Biochemist: The target is a non-specific serine/threonine protein kinase from Elysia marginata, and the binder is a nanobody.

Target sequence: MCDAYFAYSMPWYPGGDLTTVLRGDHPMDTATILVCMIEVAFAVEYLHERCLVHLDIKLENVFLDGAGHAHLGDLGLLQHVTTESRTLLARDLGGTYDYLGPERFQAGPLDRVDPFKCDVYALGVMCWVLVSKDETGVNVDYQGRMRAATGLRMSLRSALDQMLAPNPAQRPTASKVVELFLIASVV

Starting nanobody: QVQLVESGGGLVQAGGSLRLSCAASGFTSGWSQMWWYRQAPGKEREWVAAINNINGKTWYADSVKGRFTISRDNAKNTVYLQMNSLKPEDTAVYYCNVLLYRPGERGEDYWGQGTQVTVSA

Computed backbone of the complex, before any changes:
């Protein structure tokens, strides 16, 4: 089983955050990108198995160590979700606007939302941006952009299609995401 | 930089009406929900009504449903709270709040200074 990596404090990370991939100064190859995606998915799975949700997964919150391993950071914002409800009130959710699933724009402050599926969507956006170099934006149909893209591996396309589903109930669990990304890594 | 200014409060007899305004300035883009809260003397601040700036959806606390109506004028960047059938229990300082999401940023809360509503028996 791959190790889950977390940035618990802000120590020196010589690789910086994943936005360095987008800048292109030292581009990562596809295989390295996939390993980083898997490492972040493991971190998300680890949190979700413990009824914790991150709620601000994005490129800027993933840091590269000297060996090139990806660490999910900004853990001070974690929220615990009860095993019975597995939902939070929309007003208690946070996150970065560009990474919010479409259900977030339709929910009133007292509507209950599945925060685990919010994390899966945000992870899907992050991974889509990493592989496509697309730009994030307000209320973007990332699934539509991904489906229209050319040159994307079929196995990765299948994984992202599920993660970016507008209906949160149709998004995979973090555990399933790990499985899908491992399949994509062996094509 | 972001400023919220409430107005329209005052003294009114039970059964009367007031219209509160919250004028917002200092932001040019993003997605927001604008909210009315109230705080009675010696009590915790409580949520009253909300409106989404993009889709226009509205939400109300049970204690005010059917009596209060939230609306907005996007051109004036102003949110209104029409309060009808007022009760002494509605006496409070009413605050406007905005939760603002800018592209690439986390949501941020901004609060106005409040406007007093007093409902006499």
């Amino acid at each position: 089983m791959c190790d889950a990596y977390f940035a618990y404090s802000m120590p020196w990370y010589p690789g910086g955050d994943l936005t360095t991939v987008l800048r292109g100064d030292h581009p990562m190859d596809t295989a390295t990108i996939l390993v980083c995606m898997i490492e972040v998915a493991f971190a998300v799975e680890y949190l979700h198995e413990r009824c914790l949700v991150h709620l601000d997964i994005k490129l800027e919150n993933v840091f590269l160590d000297g060996a090139g391993h990806a660490h999910l950071g900004d853990l001070g914002l974690l929220q615990h979700v009860t095993t019975e409800s597995r939902t939070l009130l929309a007003r208690d959710l946070g996150g970065t606007y560009d990474y919010l699933g479409p259900e977030r724009f339709q929910a009133g402050p007292l509507d209950r939302v599945d925060p685990f599926k919010c994390d899966v969507y945000a992870l899907g956006v992050m991974c889509w941006v990493l592989v496509s170099k697309d730009e994030t934006g307000v209320n973007v149909d990332y699934q539509g952009r991904m489906r229209a893209a050319t040159g994307l591996r079929m196995s990765l396309r299948s994984a992202l299609d599920q993660m970016l589903a507008p209906n949160p109930a149709q998004r995979p669990t973090a555990s399933k995401v790990v499985e899908l990304f491992l399949i994509a890594s062996v094509v | 930089q972001v400023q919220l200014v409430e107005s329209g409060g005052g003294l009114v007899q039970a059964g009367g009406s007031l219209r509160l305004s919250c004028a917002a300035s200092g932001f040019t883009s993003g997605w927001s929900q604008m909210w009315w809260y109230r705080q009675a003397p010696g009590k915790e601040r409580e949520w009253v009504a909300a409106i989404n700036n993009i889709n226009g959806k509205t939400w109300y606390a049970d204690s005010v449903k059917g009596r209060f109506t939230i609306s907005r004028d996007n051109a004036k960047n102003t949110v209104y709270l029409q309060m009808n059938s007022l009760k002494p229990e509605d006496t409070a300082v009413y605050y406007c709040n905005v939760l603002l999401y800018r592209p690439g940023e986390r949501g941020e809360d901004y609060w106005g200074q409040g406007t007093q509503v007093t409902v006499s028996a």

Both are numbered sequentially, with no antibody numbering scheme. What is the site like?

Structural biologist: It is mostly loops, with some helix. The target offers acidic D56, D74 and D98, basic K58, R91 and R104, exposed backbone at G94 and G95, and hydrophobic surfaces at Y97, F105, P109 and V138. All structures and binding effects here, however reasonable, are computed rather than measured. The starting nanobody has no reliable placement on the target.

Biochemist: Each step builds on the incumbent, the best design so far. What comes of N to D at position 52 in CDR2, with Y to W at position 101 in CDR3?

Structural biologist: Predicted affinity decreases. One replacement adds a negative charge and the other enlarges an aromatic side chain, but neither design docks convincingly, so contacts cannot explain the loss.

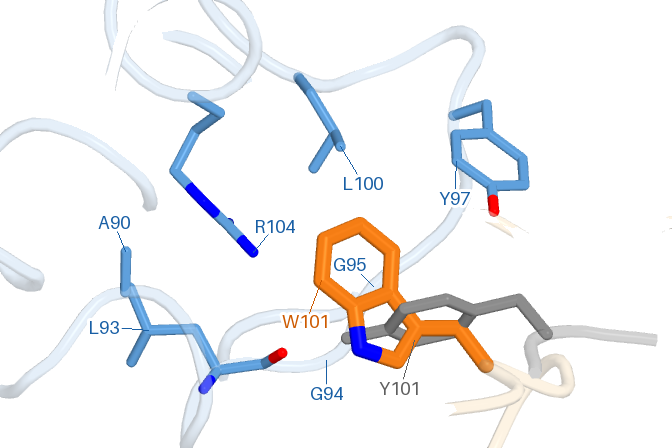
Y to W at position 101, with the old side chain gray, the new one orange, and target residues including L93, Y97 and R104 blue. Here and below, any dashes link polar atoms that lie close in one sampled model; the description keeps to bonds found in a majority of the models.

Biochemist: How about I to G at position 54 in CDR2, with Y to F at position 101 and G to T at position 107 in CDR3?

Structural biologist: The set is predicted to be damaging. It removes a hydrophobic side chain and a hydroxyl, and restricts a flexible backbone position. Without a dependable complex, I cannot apportion blame.

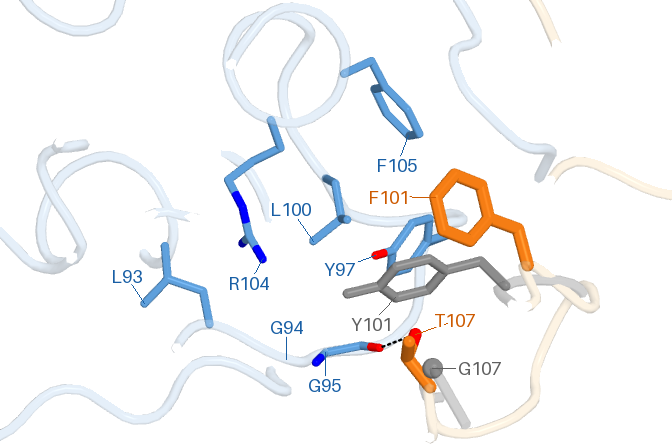
Y to F at position 101 and G to T at position 107, with target G95, Y97 and R104.

Biochemist: And K to N at position 57 in CDR2, with E to T at position 105 and R to G at position 106 in CDR3?

Structural biologist: Predicted affinity decreases here too. Three charged side chains disappear at once, and any partners they have are unknown because the binding mode remains uncertain.

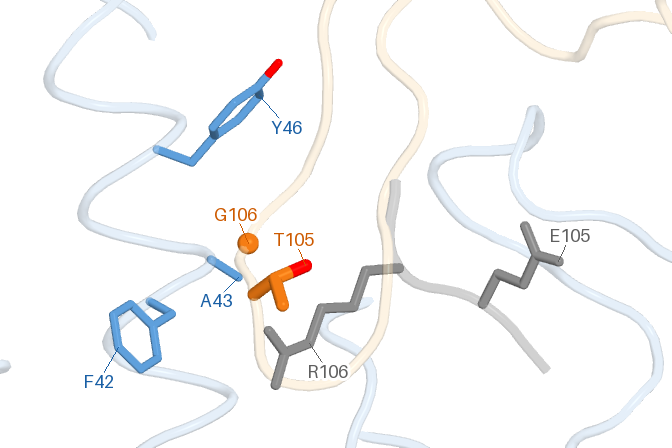
E to T at position 105 and R to G at position 106, with target F42, A43 and Y46.

Biochemist: What about W to F at position 31 in CDR1, with A to W at position 50 in CDR2?

Structural biologist: The pair is predicted to be tolerated, with essentially no change. Shifting aromatic bulk between the loops yields no settled pose, and the starting design remains the incumbent.

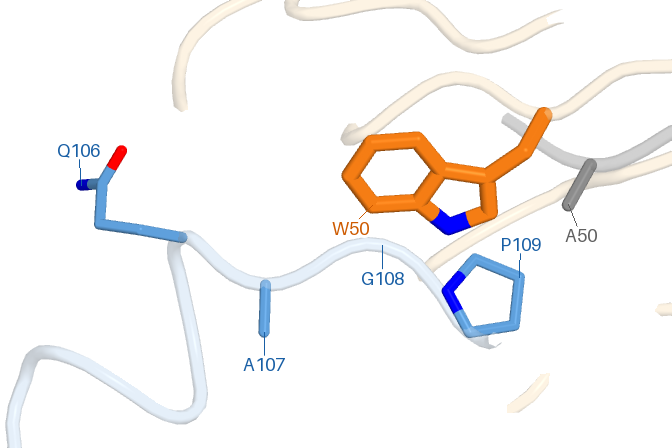
A to W at position 50, with target Q106, A107, G108 and P109.

Biochemist: What does G to D at position 104 in CDR3 do alone?

Structural biologist: It is predicted to be damaging. The loop may need glycine's conformational freedom, or the charge may be unwelcome, but there are no trustworthy contacts to decide between them.

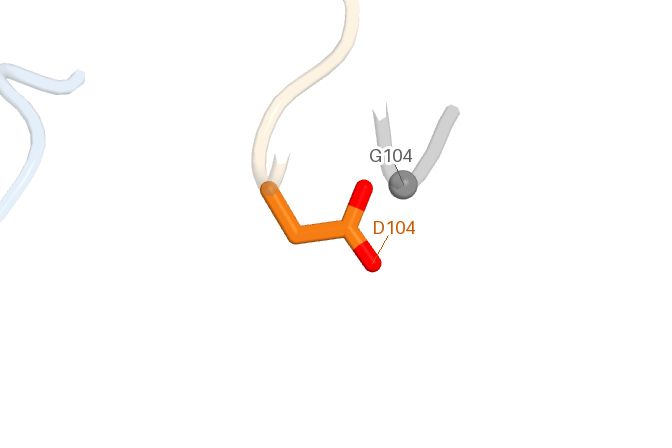
G to D at position 104, with no target residue close enough to draw.

Biochemist: And R to Q at position 106?

Structural biologist: Predicted affinity decreases. Glutamine can still form hydrogen bonds, so arginine's charge or reach may matter, although neither design is placed well enough to show how.

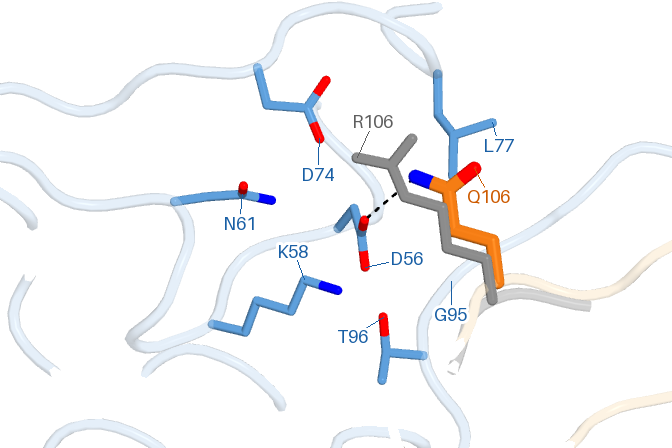
R to Q at position 106, with target D56, D74 and L77.

Biochemist: Take S to L at position 32 in CDR1, with G to Y at position 107. What happens?

Structural biologist: This step is predicted to be advantageous, and both replacements enter the incumbent. A credible complex now appears, in which binder L32 rests against target Y97. Binder Y107 lies across target G94, G95 and Y97, and hydrogen bonds to target R104 and the backbone of L93. Its own backbone also pairs with that of target G95.

The larger side chains plausibly help by enclosing the target's Y97 ring, while the target's glycines leave room for an aromatic ring to approach. Since the replacements arrive together, neither gets sole credit.

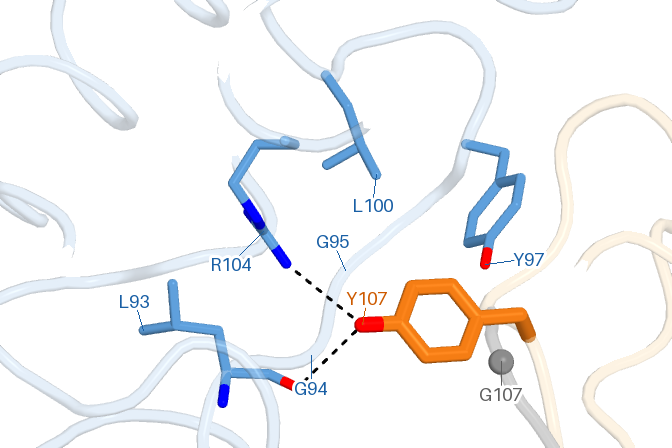
G to Y at position 107, with target L93, G94, G95, Y97 and R104.

Biochemist: From there, what about Q to I at position 33 in CDR1 and N to W at position 55 in CDR2?

Structural biologist: Predicted affinity decreases sharply, and the pose becomes uncertain. In the incumbent, Q33 only grazes target Y97 and R104, while N55 hydrogen bonds to the backbone of target F105. Bulky tryptophan may forfeit that bond, and isoleucine offers nothing polar to the nearby arginine. Either could contribute.

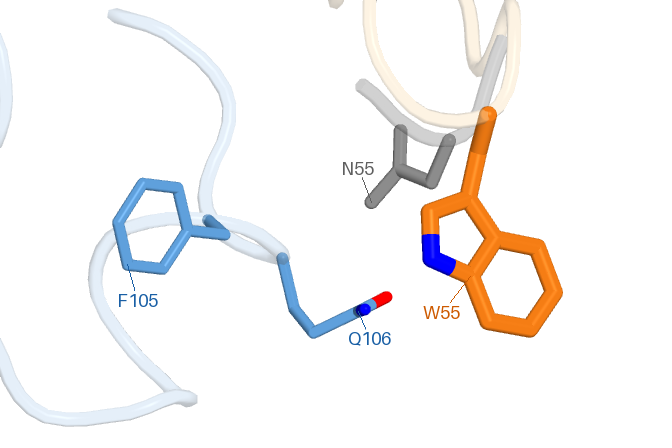
N to W at position 55, with target F105 and Q106.

Biochemist: What if N to M at position 55 comes with P to R at position 103 in CDR3?

Structural biologist: That is predicted to be severely damaging, leaving no reliable complex. Methionine cannot reproduce the amide's hydrogen bonding to the target backbone at F105. Binder P103 hardly meets target D98, but its ring may hold CDR3 in shape, so there are again two possible causes.

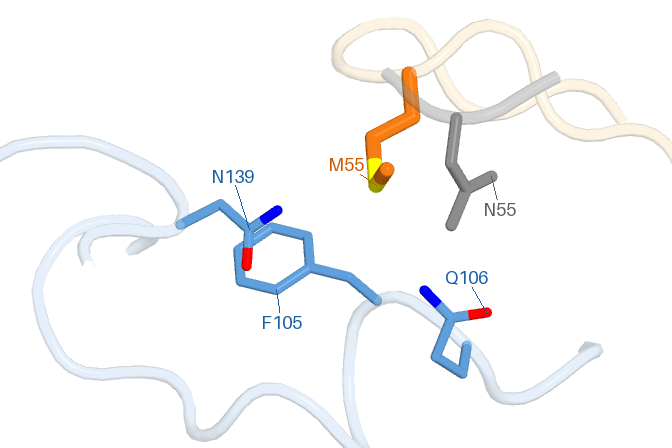
N to M at position 55, with target F105, Q106 and N139.

Biochemist: How does L to Y at position 32 fare?

Structural biologist: There is a large decrease in predicted affinity. The leucine sits against target Y97, whereas the tyrosine variant has no convincing placement. I infer that this spot suits a compact aliphatic group better than a long, rigid ring with a polar tip.

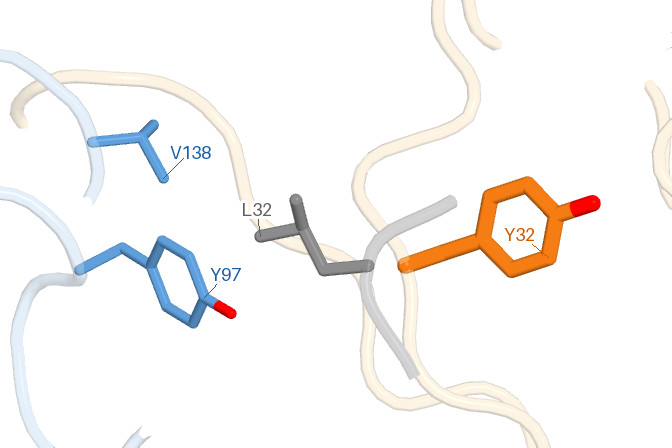
L to Y at position 32, with target Y97 and V138.

Biochemist: And Y to R at position 101?

Structural biologist: It is predicted to be very damaging. Binder Y101 nestles against target Y97, D98 and V138 and hydrogen bonds to D98. Arginine might seem a natural partner for that aspartate, yet the defined pose is lost. The position probably needs tyrosine's combination of a packing surface and a well-placed hydroxyl.

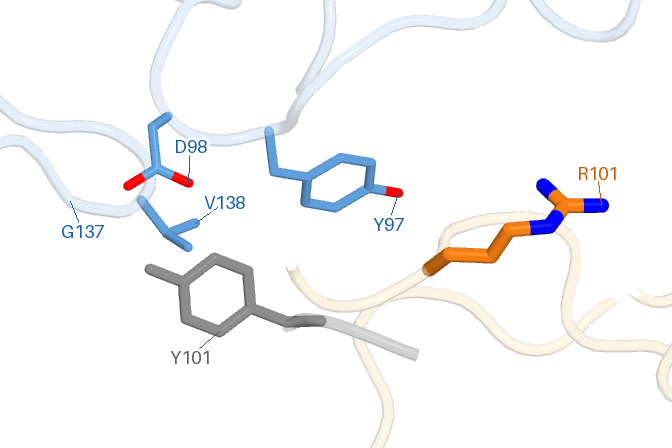
Y to R at position 101, with target Y97, D98 and V138.

Biochemist: What about Y to Q at position 101 together with G to L at position 104?

Structural biologist: Predicted affinity decreases greatly, and the docking is unresolved. Glutamine keeps a polar group but gives up the ring. Meanwhile, binder G104 uses its backbone to hydrogen bond with target K58 and D98, a close approach that a leucine side chain could obstruct.

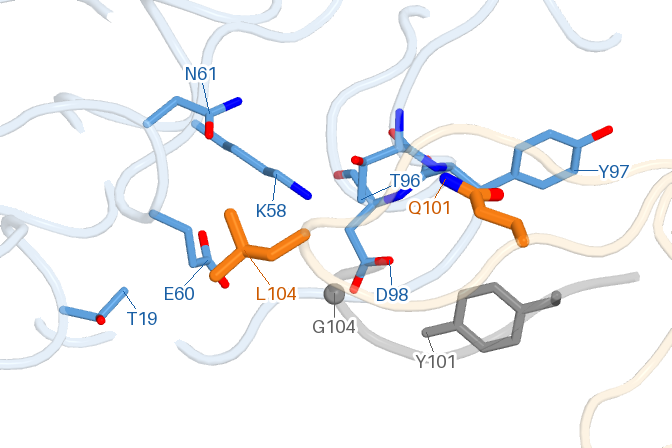
Y to Q at position 101 and G to L at position 104, with target K58, Y97 and D98.

Biochemist: What is the effect of R to K at position 106?

Structural biologist: The replacement is predicted to be strongly damaging. Binder R106 forms salt bridges with target D56 and D74 and leans on L77, while the lysine variant cannot be placed with confidence. Positive charge alone appears insufficient. Arginine's broad guanidinium group can span two carboxylates in a way that lysine's single amine probably cannot.

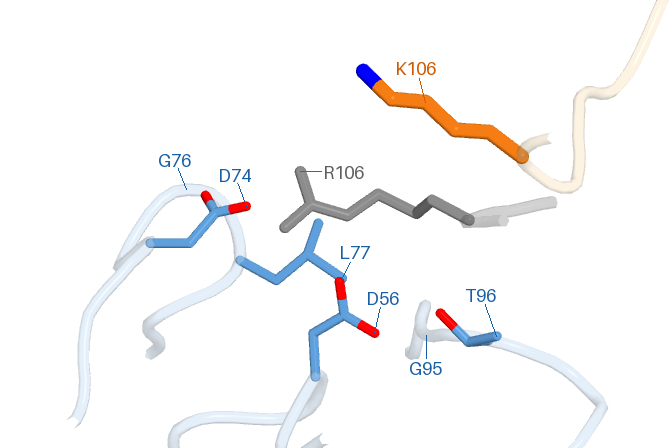
R to K at position 106, with target D56, D74 and L77.

Biochemist: And W to E at position 35 in CDR1?

Structural biologist: Predicted affinity increases substantially, making this the incumbent. The tryptophan lies against target R91 and P109, whereas glutamate merely brushes P109. Elsewhere, binder I54 gains packing with target N139 and binder R106 with target D56, while binder N52 loses a hydrogen bond to the backbone of target F105.

These contacts do not readily explain so large a gain. A smaller side chain may let the nanobody settle differently, and a negative charge may suit the neighbourhood of target R91, but no salt bridge to it appears.

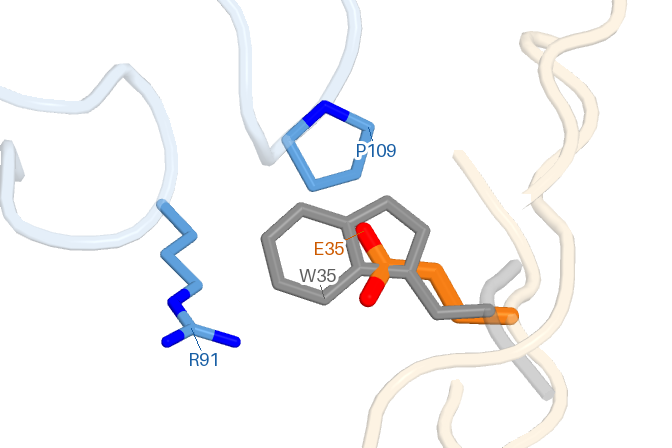
W to E at position 35, with target R91 and P109.

Biochemist: What follows from L to R at position 32, Y to N at position 101 and P to I at position 103?

Structural biologist: Together they are predicted to be highly damaging, with no clear binding mode left. Binder L32 and Y101 both cover target Y97 and V138, so charged or small polar substitutes probably dismantle that hydrophobic cluster. Binder P103 has only a glancing contact with target D98, and its share cannot be separated out.

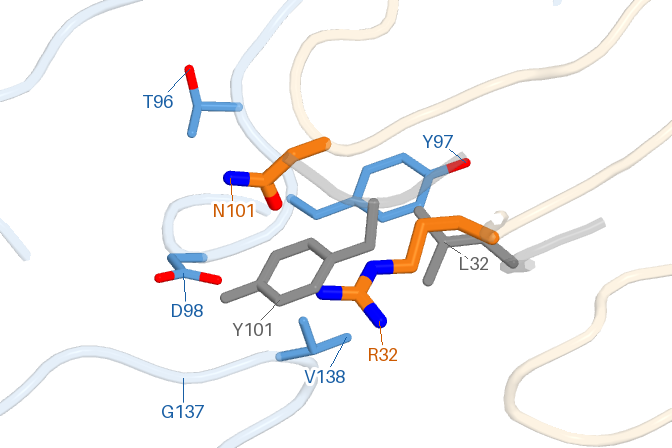
L to R at position 32 and Y to N at position 101, with target Y97, D98 and V138.

Biochemist: How about E to W at position 35 with I to L at position 54?

Structural biologist: Predicted affinity decreases, so the incumbent keeps E35 and I54. Tryptophan recovers its packing against target R91 and P109, and binder N52 regains its bond to the target backbone. However, isoleucine touches target Y97, F105, V138 and N139, while leucine reaches only F105 and V138. Packing is also lost between binder W59 and target Q106, and between binder R106 and target D56. Undoing the earlier gain at position 35 could explain the result, so leucine is not necessarily at fault.

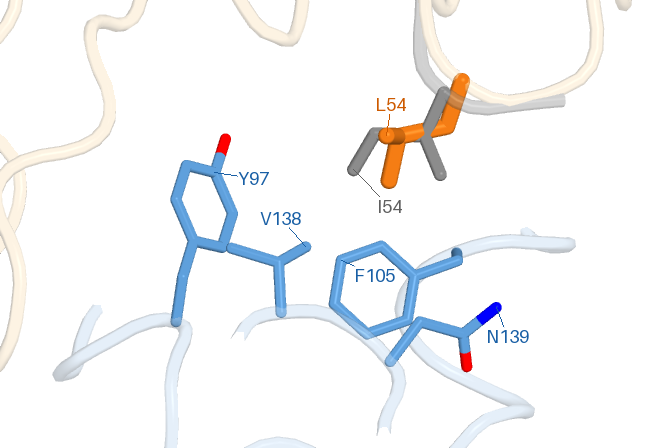
I to L at position 54, with target Y97, F105, V138 and N139.

Biochemist: And Q to E at position 33, with E to W at position 35 and I to L at position 54?

Structural biologist: The combination is predicted to be advantageous, and all three replacements are carried forward. The incumbent's Q33 just skims target P109, but E33 hydrogen bonds to target Y97 and forms a salt bridge with R104. Binder W35 again meets target R91 and P109, and binder L54 contacts target F105 and N139. Binder Y107 shifts a hydrogen bond from the backbone of target L93 to that of G94, while binder R106 loses packing on target D56 but keeps the salt bridge.

This variant differs from the previous step's only at position 33, so the glutamate earns the credit in this background, probably by giving target R104 a charged partner.

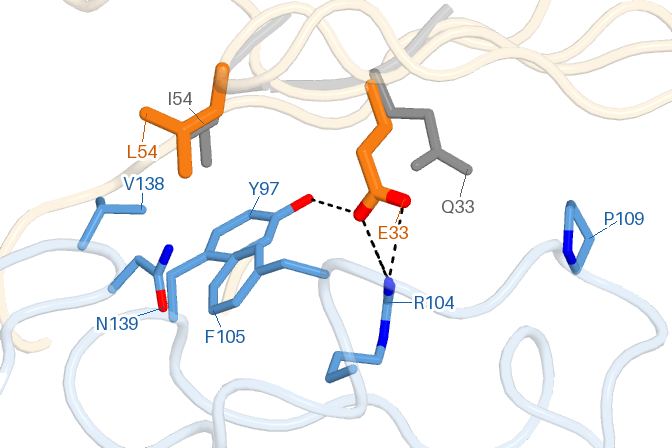
Q to E at position 33 and I to L at position 54, with target Y97, R104, F105 and N139.

Biochemist: What about A to K at position 50, Y to N at position 101 and G to Y at position 104?

Structural biologist: Predicted affinity decreases steeply, and no dependable pose survives. Binder A50 fits against target P109, where lysine may be too long and polar. Asparagine removes the ring that covers target Y97, D98 and V138, and tyrosine at binder position 104 could disrupt the backbone bonds to target K58 and D98. Any of these might contribute.

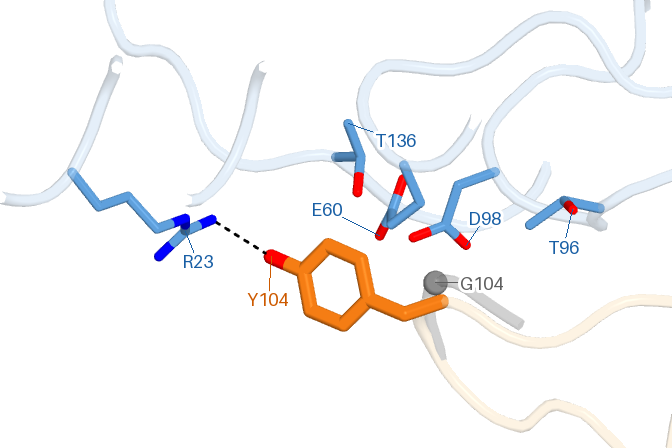
G to Y at position 104, with target E60, T96 and D98.

Biochemist: Which design is best overall?

Structural biologist: The one that differs from the start by S to L at position 32, Q to E at position 33, I to L at position 54 and G to Y at position 107. Its predicted affinity is far higher, and its interface is modelled with confidence.

Final nanobody: QVQLVESGGGLVQAGGSLRLSCAASGFTSGWLEMWWYRQAPGKEREWVAAINNLNGKTWYADSVKGRFTISRDNAKNTVYLQMNSLKPEDTAVYYCNVLLYRPGERYEDYWGQGTQVTVSA

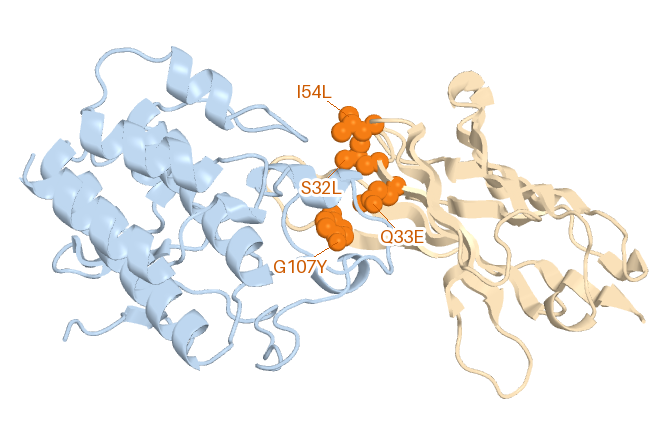
The whole final complex, with the target pale blue, the binder pale orange, and side chains that differ from the start as orange spheres.

Biochemist: So what does this target want from a binder?

Structural biologist: The predictions favor surrounding target Y97 with a leucine at binder position 32 and tyrosines at 101 and 107, the tyrosines also hydrogen bonding to target D98 and R104, respectively. They favor precisely placed charges too: glutamate at 33 for target R104, and arginine at 106 for target D56 and D74. Glycine at 104 brings the binder's backbone up to target K58 and D98, and asparagine at 55 bonds to the backbone of target F105.

Around that core, binder L54 covers target F105, binder K57 and W59 engage target Q106, and binder W35, A50 and framework W47 gather around target P109. Position 35 can also favor glutamate, although that is untested alongside E33.

The predictions argue against tyrosine at 32, arginine at 101, and even lysine at 106. They also discourage adding a side chain at 104 or putting a hydrophobic one at 55, though that evidence comes largely from combined replacements.